The target here is a LuxR family transcriptional regulator from Bacteria, possibly a single domain of it. Proteins of this family switch genes on and off by binding DNA.

Target sequence: MGQIFKLTNREYQVLELLSKGLKDFDIALCLQIELETVKSHNKNVFRKLNVRNRAEAVLYCINNMPFKNEE

The binder is a small helical protein of 82 residues, and this was its starting form.

Starting design: SLRRMIRRNSRELRRRYRAVAAQGDNISEDDLQQLLALAYNGFLEVREEAIRRGRAGDPAVQEFFRLVKEVVRWIIERLEQQ

In silico complex, binder last:
Amino acid sequence: MGQIFKLTNREYQVLELLSKGLKDFDIALCLQIELETVKSHNKNVFRKLNVRNRAEAVLYCINNMPFKNEE
Amino acid sequence: SLRRMIRRNSRELRRRYRAVAAQGDNISEDDLQQLLALAYNGFLEVREEAIRRGRAGDPAVQEFFRLVKEVVRWIIERLEQQ
Repeated sequence: MGQIFKLTNREYQVLELLSKGLKDFDIALCLQIELETVKSHNKNVFRKLNVRNRAEAVLYCINNMPFKNEE
Repeated sequence: SLRRMIRRNSRELRRRYRAVAAQGDNISEDDLQQLLALAYNGFLEVREEAIRRGRAGDPAVQEFFRLVKEVVRWIIERLEQQ
């Protein structure tokens, strides 16, 4: 629940791109980092969010980006 | 308009979901990943527009989000059967 706030800035960037459907190679190109670094970030993101795969990470994002009605 | 955007995204997501699901045992992981990306990108598009218009509470927006979650949950279940 507080795990998404514990992601590093890089991990958060990786989560956003993987959720949009970018593959590891494309994420590496977009962020200008090595493929192995992207794979490491993926593993850390999945571990920190307690999810097993990309689809579960996407569901986590959908459920944890509620609209906040700040009337 | 937000309502037209929702209708278009719902139609596209349902169409793609049905096409993938119709493949049965031949569904590839790539098919599931493409469907997942479509679902999430539609979610973001509708969410951004709803926020911009101050319509986050619109029942049509919430109904579309439920559709997105349903499709994503279905994808998760299919991946777990591997």

Two of the binder's helices do most of the work in the starting model. On the second helix, Y40 lies across the target's S19, K20, V58, C61, I62 and M65, while L36 rests on the target's R54, A55 and V58. Nearby, D30 forms a salt bridge with the target's K23, and R47 makes a hydrogen bond to the backbone of the target's M65 while touching its F67. On the third helix, K69 covers the target's L59 and I62 and hydrogen-bonds to its N63, I76 sits against A55, E56 and L59, and E80 pairs with the target's R52. The site is therefore mixed: a greasy strip with charged and polar residues around it. All structures and binding outcomes below are computer predictions, and none has been tested in the laboratory.

Each trial altered the best design so far, called the incumbent, and was compared with it.

Trial 1 combined three substitutions: Y to W at position 40, R to Q at position 47 and K to A at position 69. Predicted binding strength for this variant was far lower than for the incumbent, so the starting design stayed in place. Before the change, Y40 covered a broad patch of the target, R47 held the backbone of M65, and K69 reached N63. The model could not place the variant dependably, so its new contacts can't be read. One plausible factor is that alanine at 69 has no polar group to replace lysine's hydrogen bond, but the three changes can't be separated.

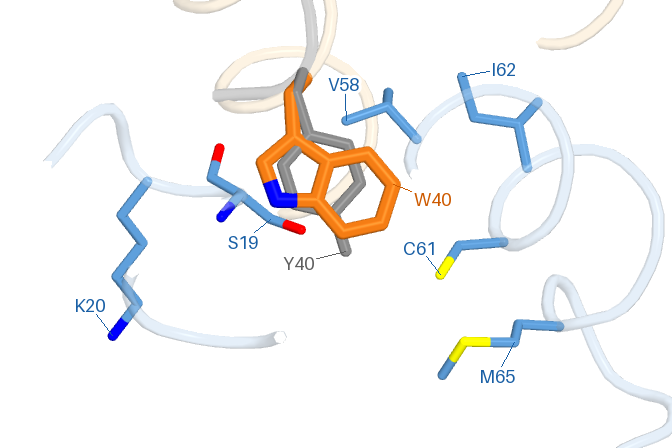
Y to W at position 40 of the binder, with the old side chain in gray, the new one in orange and the target's S19, K20, V58, C61, I62 and M65 in blue. Only one of the repeated predictions is pictured each time, with dashes for its possible hydrogen bonds; the text follows the consensus of the predictions, so the two can differ.

Trial 2 paired L to F at position 44 with F to V at position 65. Taken together, the two appeared to favor binding in the prediction, and both were carried forward in a new incumbent. Residue 44, on the second helix, touched the target's K20 before and after. Residue 65, on the third, kept its contact with the target's F67 despite the smaller side chain. Y40 meanwhile lost its contacts with C61, I62 and M65, so the listed contacts don't explain the gain.

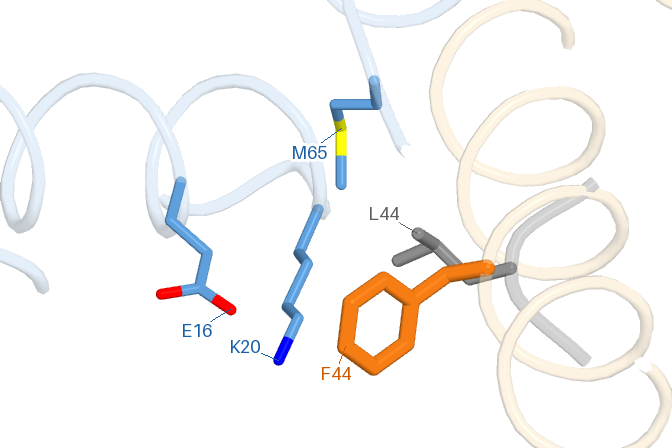
L to F at position 44 of the binder, shown with the target's E16, K20 and M65.

Trial 3 put F to P at position 44 and I to F at position 75. The predicted binding outlook was strongly negative, and the incumbent held. F44 had been resting on the target's K20, and I75, on the third helix, had only grazed A55. No reliable placement came out of the model for the variant. Proline is a poor fit inside a helix, which may well have contributed, although the larger residue at 75 changed at the same time.

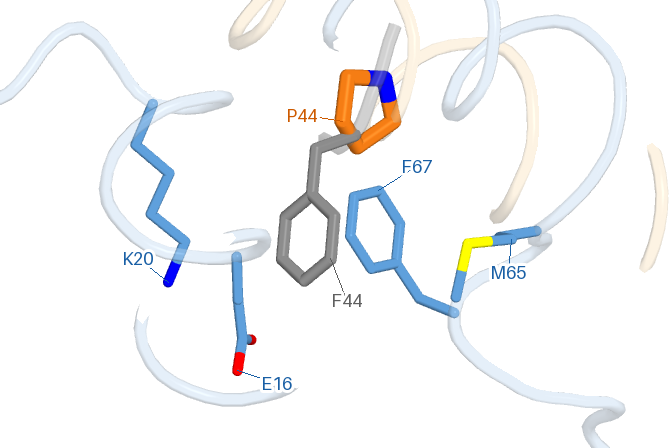
F to P at position 44 of the binder, shown with the target's E16, K20, M65 and F67.

Trial 4 changed two neighbors on the third helix, I to F at position 76 and L to V at position 79. With both included, the binder was predicted to fall far short of the incumbent, which was kept. I76 had covered the target's A55, E56 and L59; F76 kept E56, picked up N53 and lost the other two. V79 gained a contact with N53, where L79 had only brushed A55. The lost nonpolar contacts at A55 and L59 may have mattered, since N53 is a polar replacement.

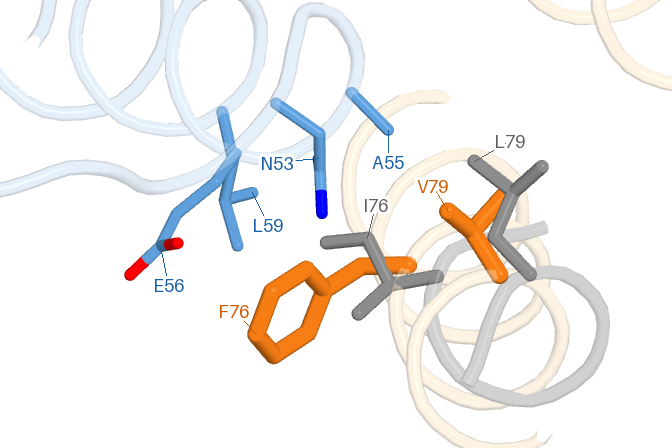
I to F at position 76 and L to V at position 79 of the binder, shown with the target's N53, A55, E56 and L59.

Trial 5 joined L to W at position 36 with I to M at position 76. Predicted binding went down by a large margin, and the incumbent remained. L36 had sat on the target's R54, A55 and V58, and I76 on A55, E56 and L59. The variant had no trustworthy placement, so neither new side chain can be followed to a contact. Tryptophan is much bulkier than leucine and may have been hard to fit at 36, but the change at 76 could also have contributed.

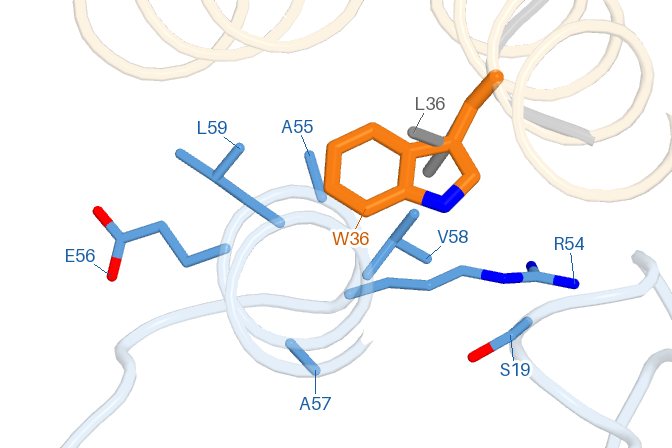
L to W at position 36 of the binder, with the variant laid onto the earlier design's pose and the target's S19, R54, A55, E56, A57, V58 and L59 drawn.

Trial 6 brought in Q to N at position 33, L to A at position 36 and A to G at position 56. Binding strength for the variant was predicted to be higher than for the incumbent, and all three substitutions were carried forward. N33 now rested on the target's R54, which Q33 had only skimmed. A36 kept A55 but gave up R54 and V58, and G56 nearly lost F67. On the third helix, V72 gained A55 and V58, and I75 gained A55. The smaller side chain at 36 possibly left room for those new contacts, though the trial doesn't isolate it.

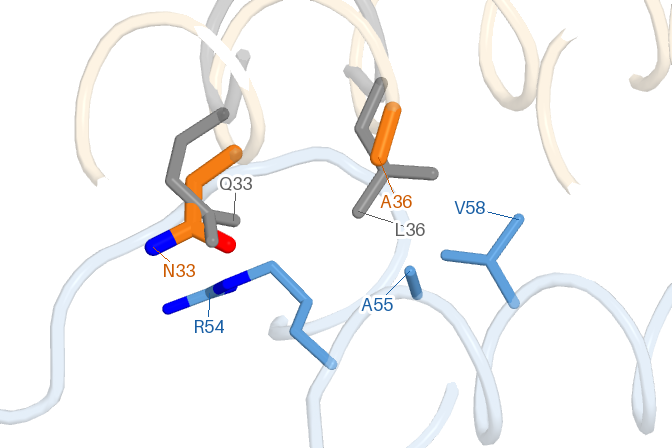
L to A at position 36 and Q to N at position 33 of the binder, shown with the target's R54, A55 and V58.

Trial 7 combined Y to H at position 17 with F to L at position 44. As a pair they appeared to favor binding, by prediction, and both joined the incumbent. Residue 17, on the first helix, had no steady contact with the target in either form. At 44, phenylalanine had been touching the target's M65, while leucine touched both K20 and M65. Y40 also regained I62. Leucine is flexible and nonpolar, a reasonable partner for methionine, but the share owed to each change is unknown.

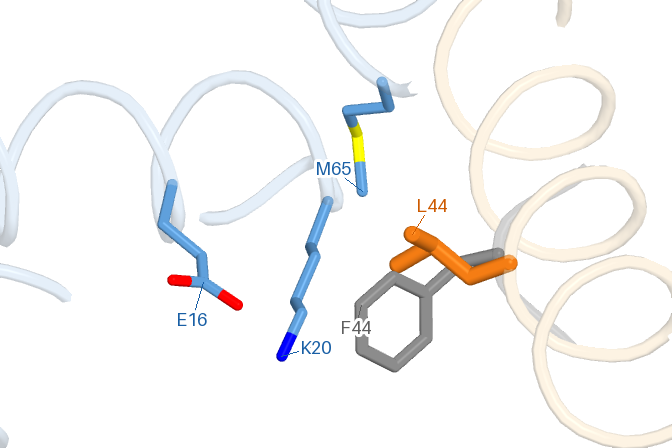
F to L at position 44 of the binder, shown with the target's E16, K20 and M65.

Trial 8 tested Y to R at position 40 together with A to S at position 50. The predicted outlook for binding was heavily negative, and the incumbent stayed. Y40 had covered the target's S19, K20, V58, C61 and I62; R40 kept only S19 and V58. S50 barely met F67, which A50 had touched firmly. Nearby, N41 lost its hydrogen bond to the backbone of K20. Arginine brings a positive charge close to the target's positively charged K20, a likely source of trouble.

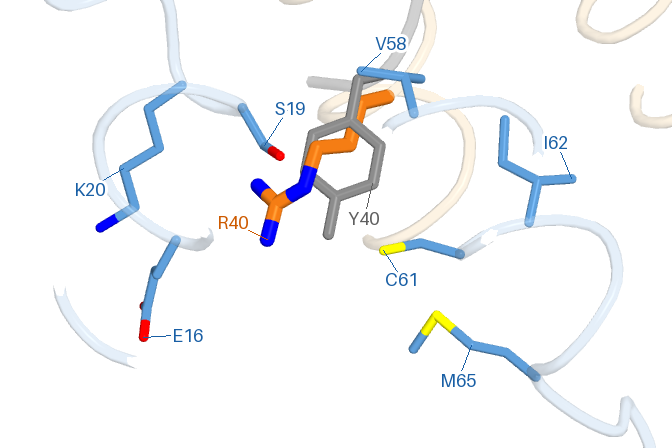
Y to R at position 40 of the binder, shown with the target's E16, S19, K20, V58, C61, I62 and M65.

Trial 9 made A to V at position 37 and Y to L at position 40. With these in place, the binder was predicted to underperform the incumbent by a wide margin, and nothing was carried forward. V37 settled on the target's G21, where A37 had lightly touched S19, K20 and G21. L40 held S19 and V58 but lost K20, C61 and I62. The D30 salt bridge with K23 and N41's hydrogen bond to the backbone of K20 disappeared too. Leucine is nonpolar like much of this patch, but it is smaller than tyrosine and lacks the ring, which may explain the reduced coverage.

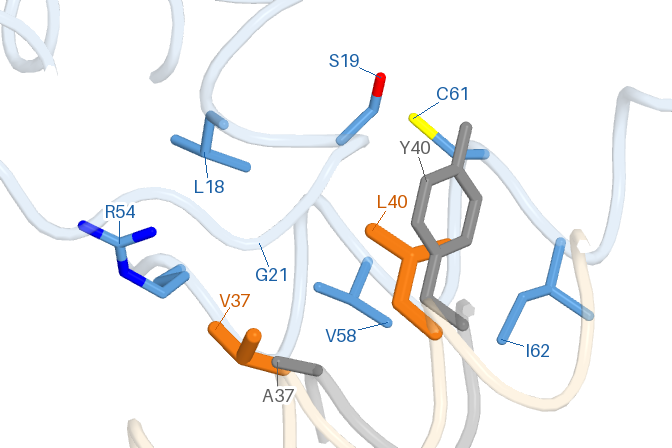
Y to L at position 40 and A to V at position 37 of the binder, shown with the target's L18, S19, G21, R54, V58, C61 and I62.

Trial 10 carried A to S at position 36, Y to F at position 40 and W to S at position 74. Predicted binding stayed about where it was, and the incumbent was kept. S36 made only light contact with the target's R54, A55 and V58, where A36 had rested on A55. F40 kept every contact of Y40 and added M65. Residue 74 had no steady contact with the target before or after. Phenylalanine preserves tyrosine's aromatic ring, which probably accounts for the similar footprint.

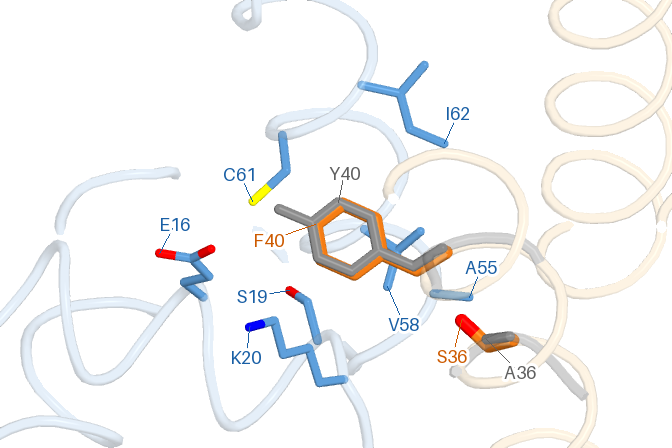
Y to F at position 40 and A to S at position 36 of the binder, shown with the target's E16, S19, K20, A55, V58, C61 and I62.

Trial 11 changed A to V at position 36, A to L at position 37 and V to Y at position 68. Binding strength was predicted to be far lower than for the incumbent, which held its place. The first two substitutions added contacts: V36 touched the target's A55 and V58, and L37 touched K20 and G21. Y68 lost the faint touch on I62 that V68 had made. Elsewhere, N33 let go of R54, Y40 of K20, and N41 of its hydrogen bond to the K20 backbone. The added bulk at 36 and 37 may have pushed those neighbors away.

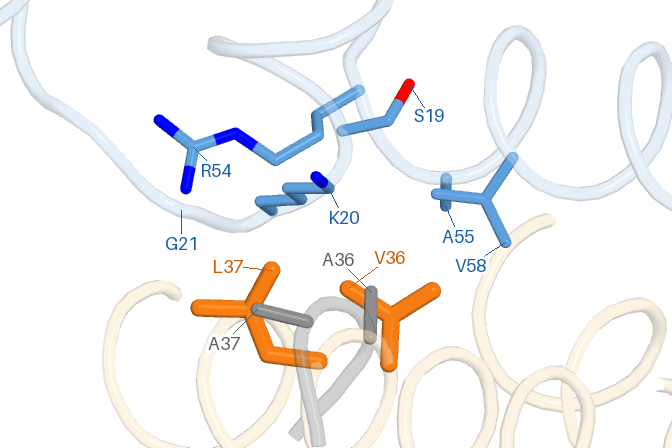
A to L at position 37 and A to V at position 36 of the binder, shown with the target's S19, K20, G21, R54, A55 and V58.

Trial 12 paired F to K at position 43 with L to M at position 79. Together they appeared to disfavor binding strongly in the prediction, and the incumbent remained. F43, on the second helix, had lain against the target's I62, M65 and F67, and L79 against N53. The variant's placement was too uncertain to read. A charged lysine is a poor replacement for an aromatic ring facing three nonpolar residues, so position 43 is a reasonable suspect, though not an isolated one.

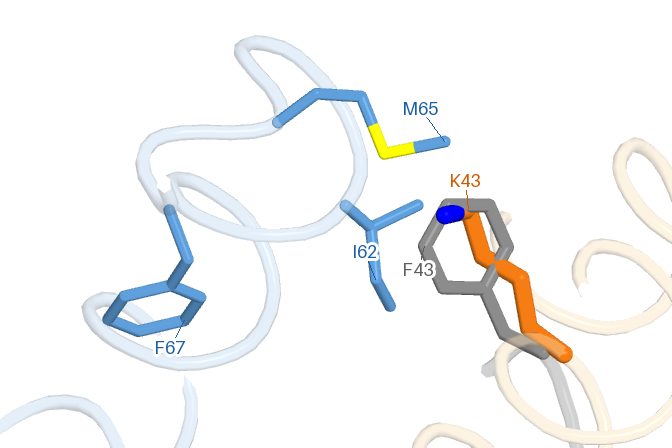
F to K at position 43 of the binder, shown with the target's I62, M65 and F67.

Trial 13 introduced N to D at position 33 and Y to F at position 40. The predicted outlook was negative, and the incumbent stayed. D33 kept its contact with the target's R54 and added a salt bridge to it. F40 held all of Y40's contacts and gained M65. On contacts alone the variant looks at least as good as its parent, so they don't explain the drop.

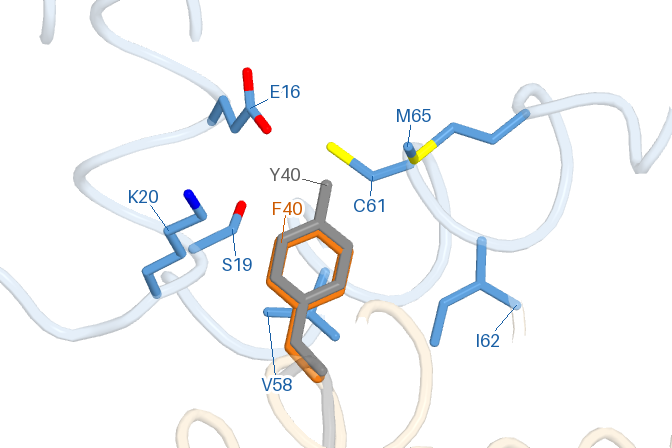
Y to F at position 40 of the binder, shown with the target's E16, S19, K20, V58, C61, I62 and M65.

Trial 14 put V to N at position 61 and K to A at position 69, both on the third helix. With both included, the binder was predicted to do worse than the incumbent, which was retained. N61 still touched the target's F67, as V61 had. A69 only grazed L59, losing I62 and the hydrogen bond to N63. V46 gained F67 and V68 gained I62, while Y40 lost I62. Alanine's short, nonpolar side chain can't replace what lysine did at 69, which may be part of the cause.

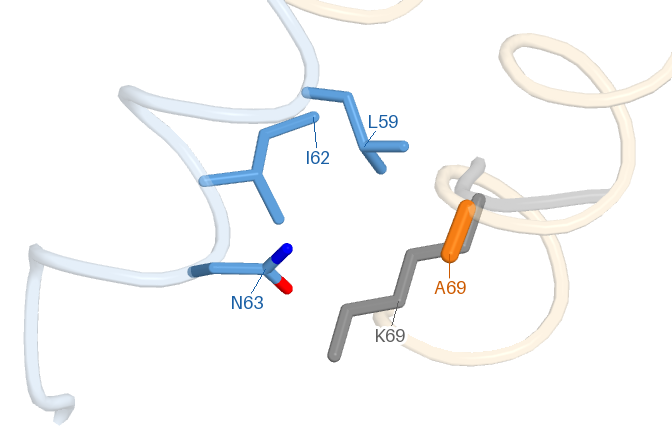
K to A at position 69 of the binder, shown with the target's L59, I62 and N63.

Trial 15 combined I to S at position 75 with L to F at position 79. Predicted binding stayed put, and the incumbent was kept. S75 barely met the target's A55, which I75 had touched properly. F79 kept L79's contact with N53 and added A55. The larger nonpolar side chain at 79 may have made up for the smaller, polar one at 75.

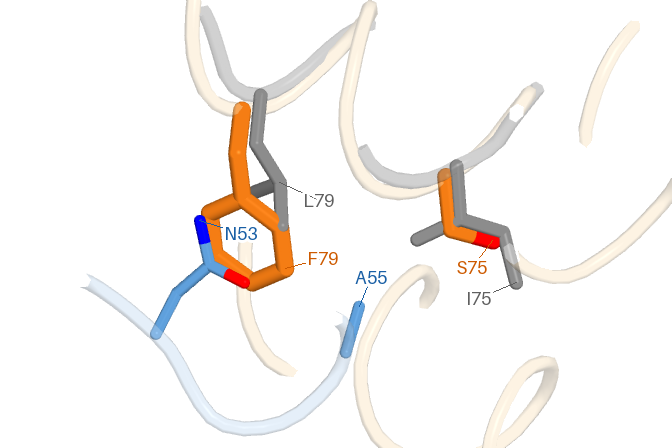
L to F at position 79 and I to S at position 75 of the binder, shown with the target's N53 and A55.

Trial 16 made N to W at position 33, R to F at position 47 and E to A at position 80. Binding strength was predicted to be lower than for the incumbent, which stayed. W33 reached widely, touching the target's G21, L22, K23, R54 and A55 and hydrogen-bonding to the backbone of L18. F47 lost M65, F67 and the hydrogen bond to the backbone of P66, touching K68 instead. A80 had no steady contact, so the salt bridge with R52 was gone. The whole binder also shifted. Losing polar and charged partners at 47 and 80 may have outweighed tryptophan's new contacts.

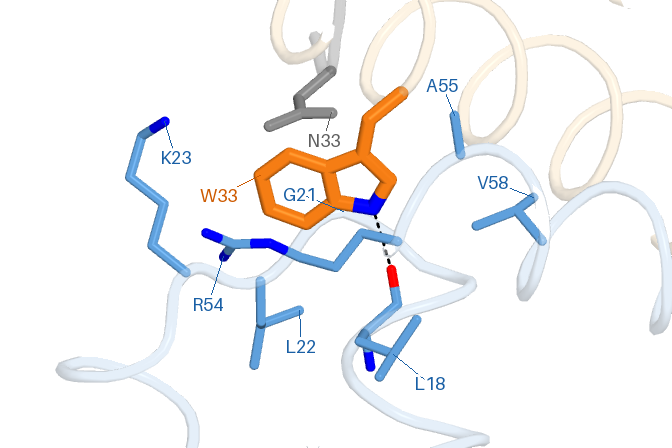
N to W at position 33 of the binder, shown with the target's L18, G21, L22, K23, R54, A55 and V58.

Trial 17 joined Y to E at position 40 with E to Q at position 80. As a pair they appeared to disfavor binding by a large margin in the prediction, and the incumbent held. Y40 had covered the target's S19, K20, V58, C61 and I62, and E80 had paired with R52 despite sitting near the like-charged E56. No dependable placement emerged for the variant. Glutamate's charge suits the nonpolar V58 and I62 poorly, which may have counted for more than any attraction to K20.

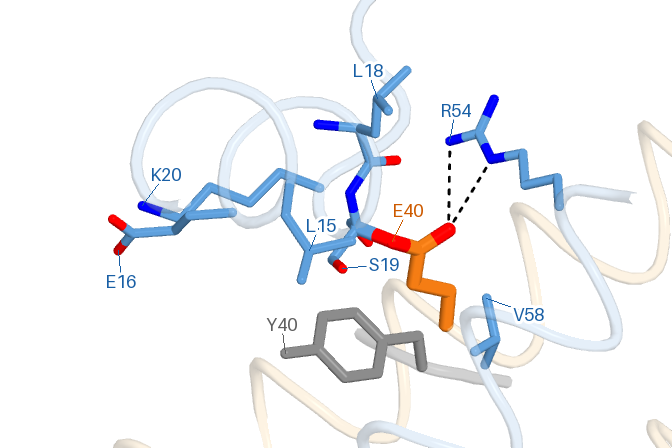
Y to E at position 40 of the binder, shown with the target's L15, E16, L18, S19, K20, R54 and V58.

Trial 18 tested Y to F at position 40 with L to Q at position 79. The predicted outlook was negative, and the incumbent was not replaced. F40 again kept Y40's contacts and added M65. Q79 exchanged L79's contact with the target's N53 for a hydrogen bond to the same residue, and A36 lost A55. The new hydrogen bond did not bring a better prediction, and the contacts give no clear reason for the drop.

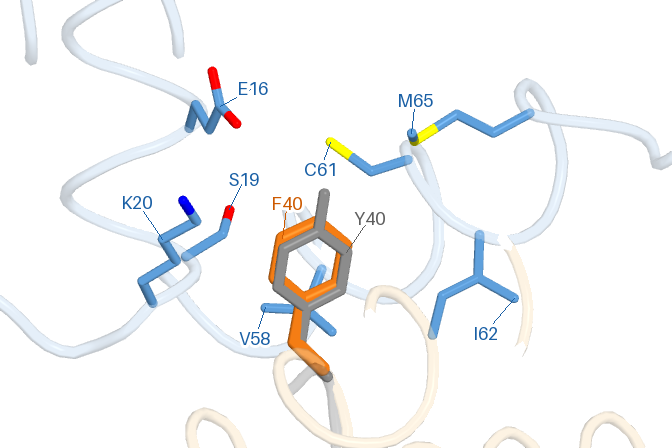
Y to F at position 40 of the binder, shown with the target's E16, S19, K20, V58, C61, I62 and M65.

The best design overall was the one from trial 7, predicted to bind far better than the starting design. It differs from the start by Y to H at position 17, Q to N at 33, L to A at 36, A to G at 56 and F to V at 65. Position 44 went from leucine to phenylalanine and back again.

Final design: SLRRMIRRNSRELRRRHRAVAAQGDNISEDDLNQLAALAYNGFLEVREEAIRRGRGGDPAVQEFVRLVKEVVRWIIERLEQQ

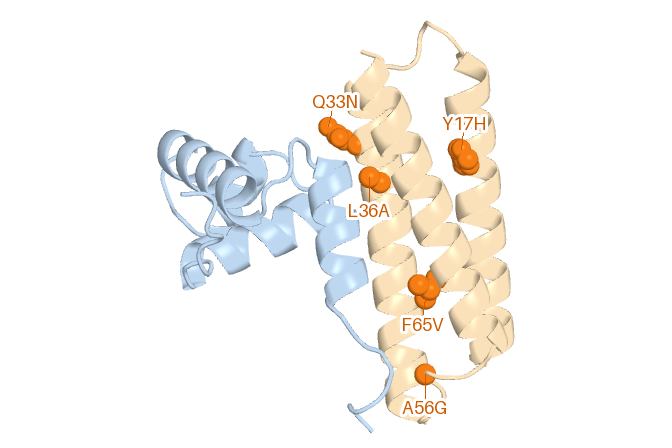
The whole final complex, with the target in pale blue, the binder in pale orange and the side chains that differ from the start as orange spheres.

For this target, the predictions favor a binder whose second helix lays an aromatic residue at position 40 over the target's S19, K20, V58, C61 and I62. Tyrosine is the safest choice there. Phenylalanine kept the contacts, but its three trials came out level once and worse twice, always with other changes. Arginine, leucine, glutamate and tryptophan all appeared in variants that fell far behind.

Around that residue, small side chains look best at 36 and 37. Alanine at 36 arrived in an improved set and serine there came in a level one, while valine and tryptophan belonged to much weaker variants. At 37, valine and leucine did too. Position 44 accepted leucine or phenylalanine, but the proline variant did badly. Phenylalanine at 43 suits the nonpolar I62, M65 and F67, and the one variant with lysine there fared poorly.

The rim seems to want polar and charged partners: asparagine at 33 near R54, arginine at 47 for the backbone near P66, lysine at 69 for N63, and glutamate at 80 for R52. Every variant that replaced one of these after it entered the incumbent was predicted to be worse, though never through that change alone. On the third helix, isoleucine at 76 is worth keeping, and a large nonpolar residue at 79 seems sensible, since phenylalanine held level there while valine, methionine and glutamine sat in losing sets.

The main things to avoid are charge at 40 or 43, bulk at 36 and 37, and proline within the second helix. An added contact is also no guarantee: the salt bridge from D33, the broad reach of W33 and the hydrogen bond from Q79 all came in variants predicted to be worse. Because most substitutions were tested in company, these are leanings to check one at a time, not settled rules.